# Nanobody edits against a pyocin activator PrtN family protein

The target was a pyocin activator PrtN family protein from Acinetobacter ursingii.

Target sequence: MNRNEFFQKILIEQFGSPTPLLDEVAKVYYPRLSRPKLLEKARLGKFPFKCFRLGEGQKSPYIVDIFSFAKFLSEKFSDGNSLNTGI

Starting nanobody, numbered sequentially along the chain: QVQLAETGGGLVQPGGARTLSCAASESISSFFFTGWYRQAPGKPRELVAEIFNTGDTFYGDSLKGRFTISRDNAANTVNLQMNNLAPEDTALYYCNALLFTGDGVEAYWGQGTQVTVSS

A model of the two together, with the target as the first chain:
Amino acid sequence: MNRNEFFQKILIEQFGSPTPLLDEVAKVYYPRLSRPKLLEKARLGKFPFKCFRLGEGQKSPYIVDIFSFAKFLSEKFSDGNSLNTGI
Amino acid sequence: QVQLAETGGGLVQPGGARTLSCAASESISSFFFTGWYRQAPGKPRELVAEIFNTGDTFYGDSLKGRFTISRDNAANTVNLQMNNLAPEDTALYYCNALLFTGDGVEAYWGQGTQVTVSS
């Protein structure tokens, strides 16, 4: 199992789906981000993962593409390089 | 800020064993993962092992099953047990951790602890 596949396994196991709700992911990984800021970040594409609205309305929930999140994490740490702060 | 401190380095004989410890200033259960990297002179830094908040572990390809990562929640440490050490294991060993801060993803690194395998 390569590292990208390992991160996929961990995240899917944690959230029970390859496409969990953004609210569920953020509860764990962005717990201090207010809901207006969460939605703004999603709309502007500023998360390290892809996320999409399920429907066409502004009240449709966002879902997270876990595969894109796993790819980000695996690439960030695969070669031993890291940013010091604030990605 | 999160602070990580490595201990347990030093000089060791070939075939010997050593345990490195990484102490954290915050609970290790709050990190997405904690891991160990190493860097020998003139070589790129390479992954040794990671342990995730789920308890799952991942190892770098070059270790041949000689190293084991574990966590001790009571001591608030992440430990690397190294067995059957060889001169190619001589390196500066770094602890790192990944934390989601609400504003983004942050990685923290210790200063490193030197392991030197003699002969």

All structures and binding effects described here were predicted by computation, not measured.

## CDR2 and the flanking loops

The first trial made E50->Y in the starting nanobody, the initial template (the best design so far). This CDR2 glutamate formed a salt bridge with target R3. Predicted binding worsened. The variant could not be placed on the target with confidence, perhaps because a bulky, neutral ring could not replace the charge pair.

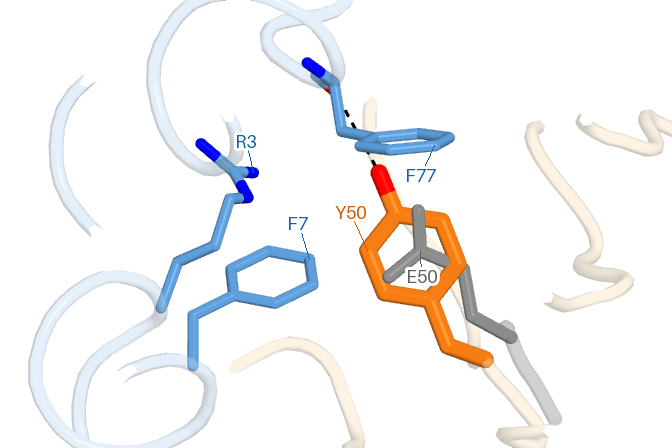
E50->Y near target R3, F7 and F77, with the old side chain gray, the new one orange and target residues blue. In every panel, a dashed line is a polar contact in that particular model; the text counts only contacts that most of the models share.

I28->V in CDR1, N53->K in CDR2 and E106->N in CDR3 were tried together. I28 had no stable contact, N53 grazed target Q14 and Y29, and E106 lay against target T85. The variant was predicted to match the template, which was retained. The binder's V28 remained free, K53 only brushed the target, and N106 disengaged. Binder D56 also lost its salt bridge to target K9, suggesting that these peripheral contacts mattered little.

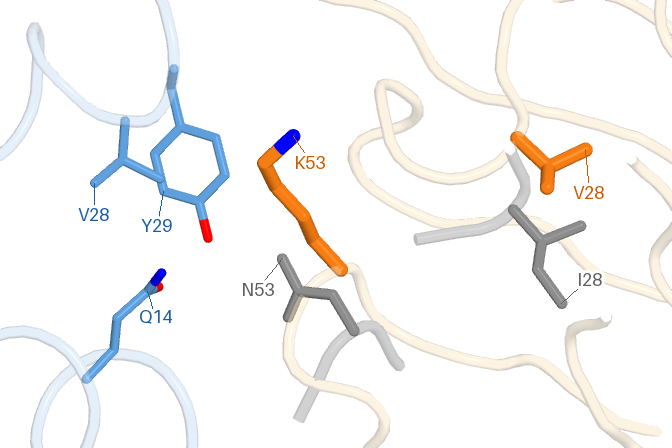
N53->K and I28->V with target Q14, V28 and Y29.

## The aromatic face

F100->L replaced a CDR3 ring nestled against target Y29, Y30 and F69. With this edit, binding was expected to be comparable, and the template stood. Leucine kept those partners, although the binder shifted and its F32 and W109 lost contacts. An aliphatic side chain apparently sufficed here.

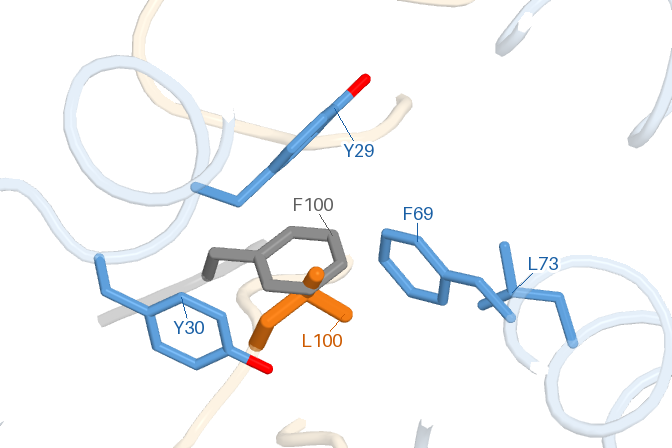
F100->L with target Y29, Y30, F69 and L73.

The next trial combined F33->S in CDR1, F52->V and F100->I. F33 had rested on target F77, F52 on target F6 and F7, and F100 on the same aromatic cluster as before. The result was improved predicted binding, and this became the template. S33 made no lasting contact, but V52 additionally reached target I10, and I100 reached target L73. The binder repositioned, bringing its Y37 and N96 against target F77 and its E50 against target F7. Smaller side chains may have allowed closer seating, though no single edit could be credited.

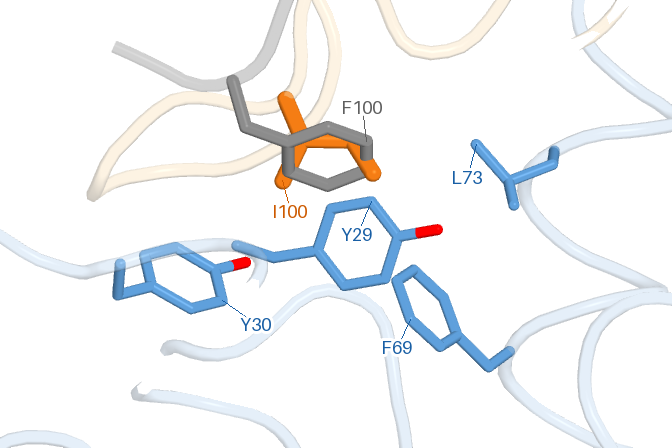
F100->I with target Y29, Y30, F69 and L73.

F32->I altered a CDR1 residue spanning target F7, I10, Y29 and L73. Modelled binding declined, and the edit was dropped. Isoleucine reached only Y29 and L73, while binder I100 lost target F69 and L73. The broad ring was probably needed to bridge this hydrophobic surface.

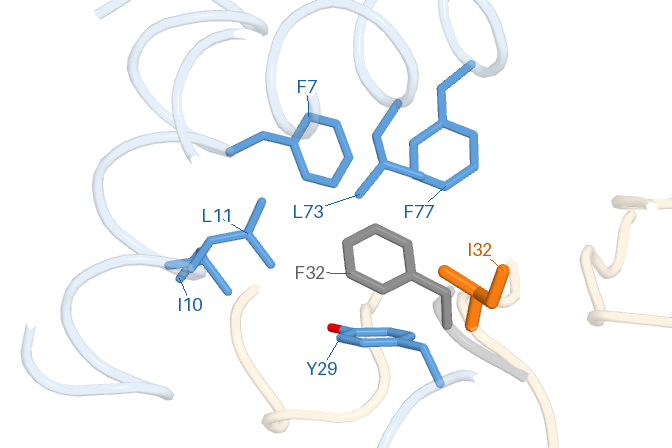
F32->I with target F7, I10, L11, Y29, L73 and F77.

## Around the target's N-terminal helix

D56->S removed a CDR2 carboxylate that lay against target F6 and I10, close to the like-charged target E13. This variant equalled the template in predicted binding and was not adopted. Serine retained both packing partners, so any repulsion from E13 was probably minor.

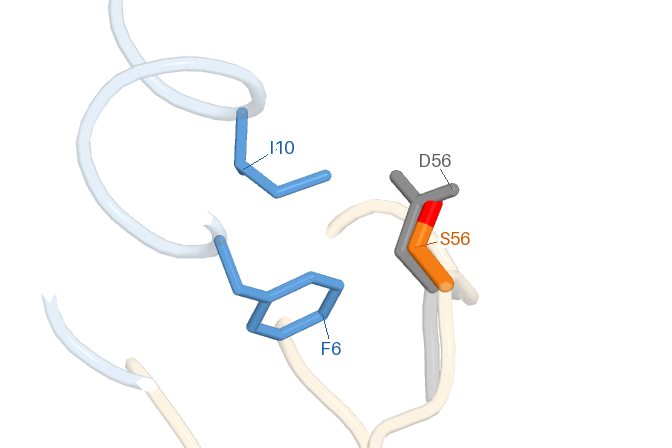
D56->S with target F6 and I10.

D56->G was then combined with I100->W and G104->V in CDR3. D56 had the contacts just described, I100 met target Y29, Y30, F69 and L73, and G104 skimmed target P48 and F72. With these edits, binding was expected to be poorer, so the template was kept. W100 added target F72 and a hydrogen bond to the backbone of target Y29, but G56 and V104 made little or no contact. Binder E50 and V52 lost target F7, and binder N53 lost its hydrogen bond to Y29. The large indole may have displaced the binder, but its effect was not isolated.

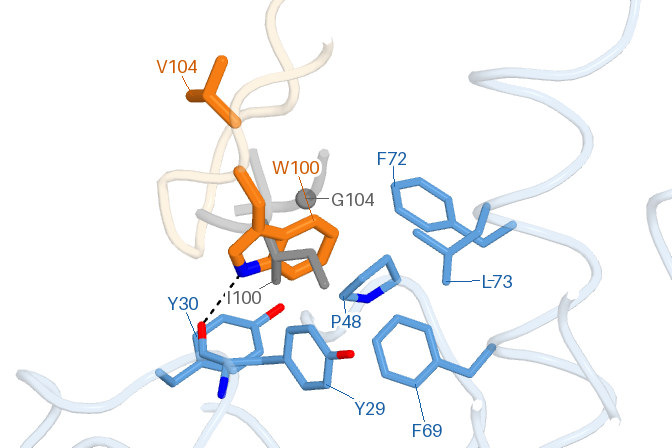
I100->W and G104->V with target Y29, Y30, P48, F69, F72 and L73.

L98->E put a charge at a CDR3 position touching target F77. Predicted binding was essentially unaffected, and leucine stayed. Glutamate kept F77 and formed a salt bridge with target R3, while binder Y37, V52 and N96 lost hydrophobic contacts. The gain and the losses plausibly cancelled.

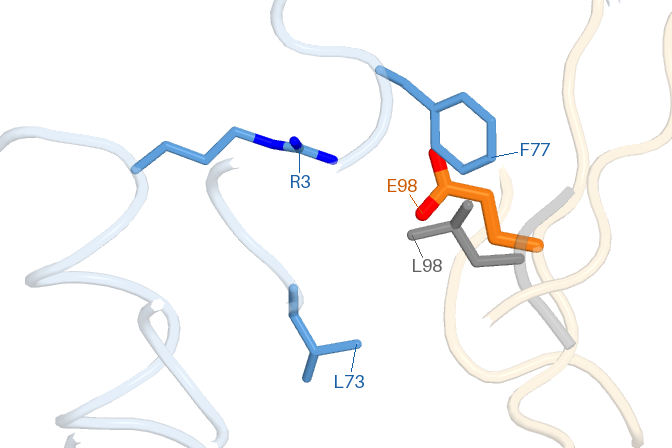
L98->E with target R3, L73 and F77.

T54->F enlarged a CDR2 residue that only grazed target I10 and Q14. Computed binding fell, leaving the template unchanged. The ring engaged both residues, but binder N53 lost its hydrogen bond to target Y29. Extra bulk may have disturbed the loop.

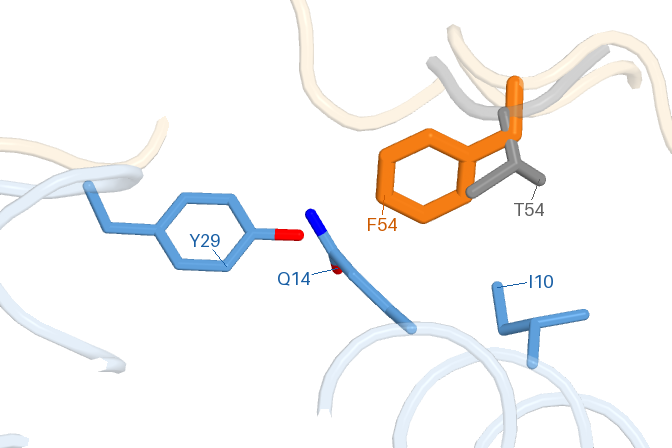
T54->F with target I10, Q14 and Y29.

D56->N neutralized the aspartate beside target F6, I10 and E13. The variant was predicted to bind as well as the template and was set aside. Asparagine preserved the F6 and I10 contacts, although binder N96 lost target F77. As with serine, charge here seemed unimportant.

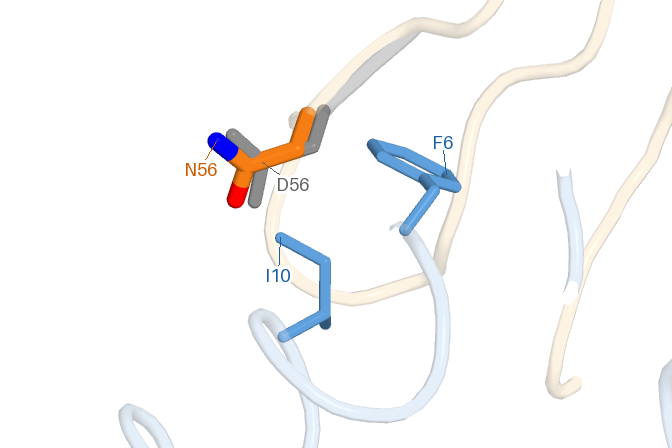
D56->N with target F6 and I10.

F58->L changed a CDR2 ring lying over target N2, R3 and F6. With leucine, binding was expected to be better, and the edit was carried forward. L58 gave up N2, but binder Y37 gained a hydrogen bond to target R3, F32 reached target L11, and L98 reached target F7. Binder T101 and D103 lost polar contacts with target Y30 and K41, respectively. The benefit may have come from a better fit along the helix.

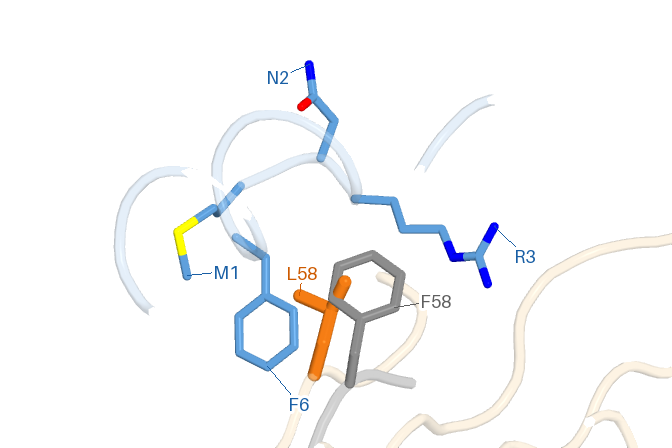
F58->L with target M1, N2, R3 and F6.

## The CDR3 flank

V105->A trimmed a residue that touched target P48, F72, L73 and K76 and hydrogen-bonded to K76 through its backbone. Predicted binding improved, giving a new template. Alanine contacted only F72 and K76, while binder W109 gained target L83 and L98 lost target F7. The contacts did not explain the improvement, though relief of crowding was possible.

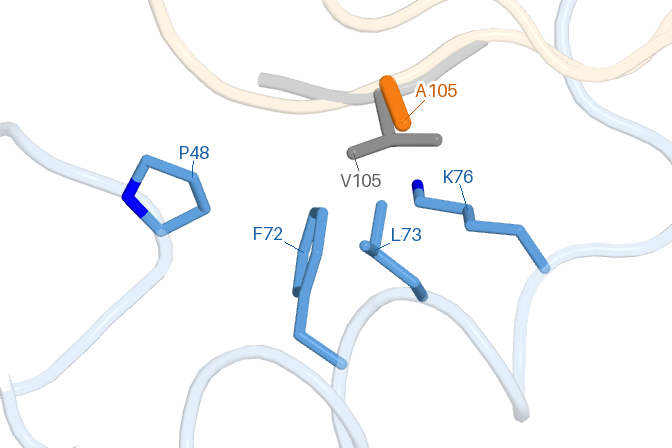
V105->A with target P48, F72, L73 and K76.

A107->L lengthened a side chain resting on target F77. Modelled binding strengthened, and the edit joined the template. Leucine kept that partner and probably covered more of its ring. Binder L98 also gained target F77 and F32 gained target I10, whereas binder W109 and T54 lost those respective contacts.

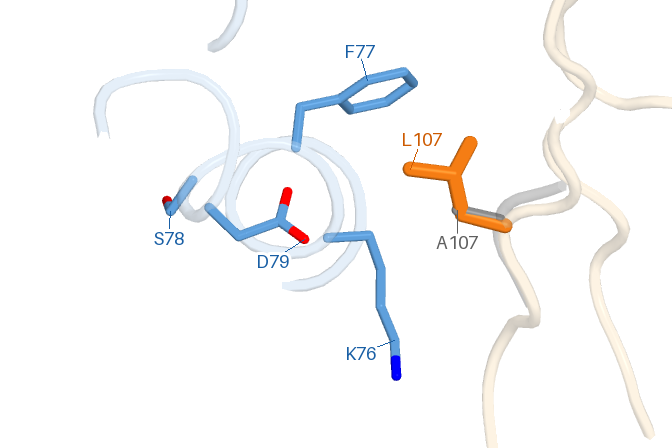
A107->L with target K76, F77, S78 and D79.

## Rim and center of the interface

L58->W replaced the leucine against target R3 and F6. The variant was predicted to match the template, and leucine was retained. Tryptophan extended to target M1 and N2, and binder N53 settled against target Y29, but binder E50 lost target F7. Covering the probably flexible terminus seemed to add little.

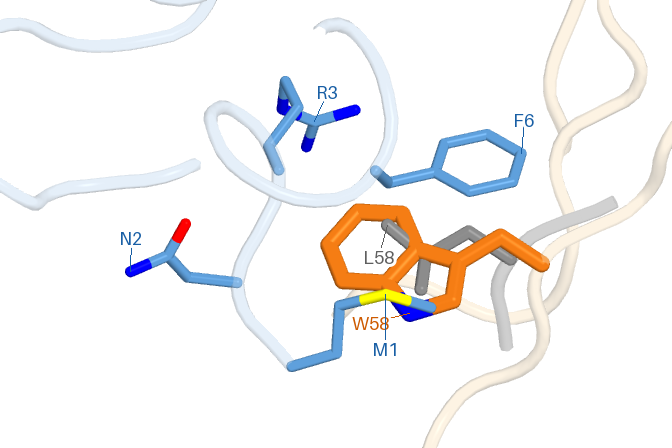
L58->W with target M1, N2, R3 and F6.

D103->Y removed a CDR3 aspartate that, in this template, formed a salt bridge with target K41. Binding was expected to be comparable, and the edit was not kept. Tyrosine found no stable partner, suggesting that the ion pair contributed little, perhaps because water competed for it.

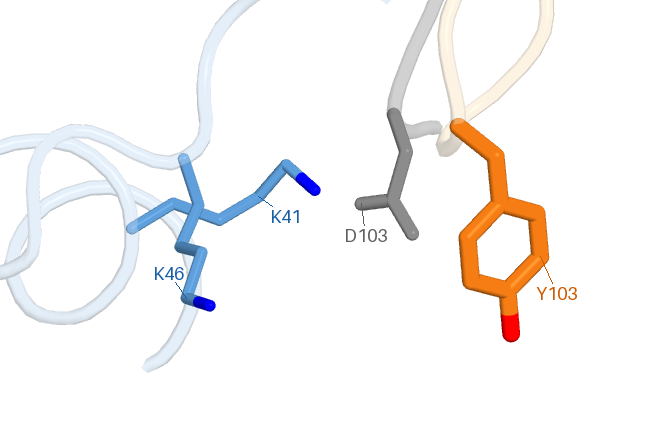
D103->Y with target K41 and K46.

F32->S, V52->Y and T101->R were made together. F32 covered target F7, I10, L11, Y29 and L73, V52 met target F6, F7 and I10, and T101 in CDR3 brushed target Y30. The result was far poorer predicted binding, and the template stood. S32 merely grazed Y29, Y52 lost F6, and R101 stayed marginal. Binder E50, N53 and L98 also lost contacts, while G102 and D103 gained some. Removing the ring at position 32 was a likely cause, consistent with F32->I, but the other edits may have contributed.

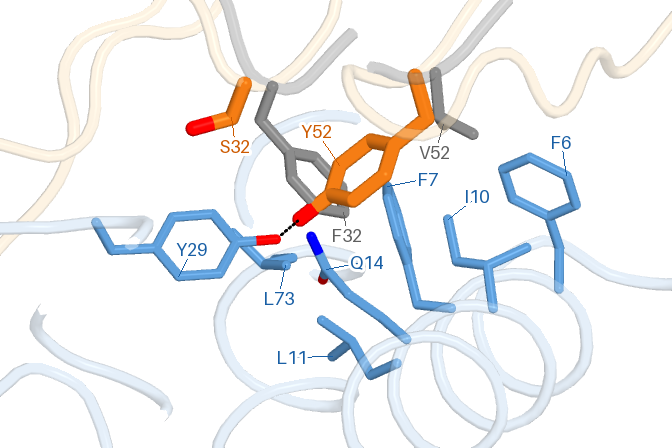
V52->Y and F32->S with target F6, F7, I10, L11, Q14, Y29 and L73.

## The resulting design

The best design carried F33->S, F52->V, F58->L, F100->I, V105->A and A107->L. It was predicted to bind far better than the starting nanobody, with a confidently modelled interface.

Final sequence: QVQLAETGGGLVQPGGARTLSCAASESISSFFSTGWYRQAPGKPRELVAEIVNTGDTLYGDSLKGRFTISRDNAANTVNLQMNNLAPEDTALYYCNALLITGDGAELYWGQGTQVTVSS

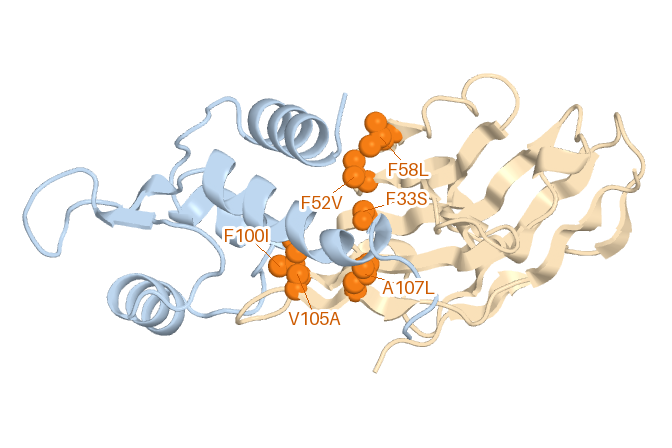
The final complex, with the target pale blue, the binder pale orange and side chains differing from the start as orange spheres.

## What the predictions favor

The predictions favored close hydrophobic coverage of the target's helices. Binder position 32 called for a phenylalanine spanning target F7, I10, L11, Y29 and L73. Around it, moderate aliphatic side chains suited the surface: V52 at target F6, F7 and I10, L58 at target R3 and F6, I100 at target Y29, Y30, F69 and L73, and L107 at target F77. Alanine was preferred to valine at binder position 105, beside target K76.

Among polar contacts, the predictions supported keeping binder E50 paired with target R3, which binder Y37 also hydrogen-bonded. The hydrogen bond from binder N53 to target Y29 was lost in several poorer variants, although a combination containing N53->K was tolerated earlier. Charge at binder positions 56, 98 and 103 made little net difference.

The predictions disfavored shrinking F32, replacing E50 with tyrosine and placing phenylalanine at position 54. Bulkier aromatics at positions 52 and 100 also warranted caution, although W100 and Y52 were tested only in combinations. Added contacts brought no predicted benefit when they came at the expense of the existing fit.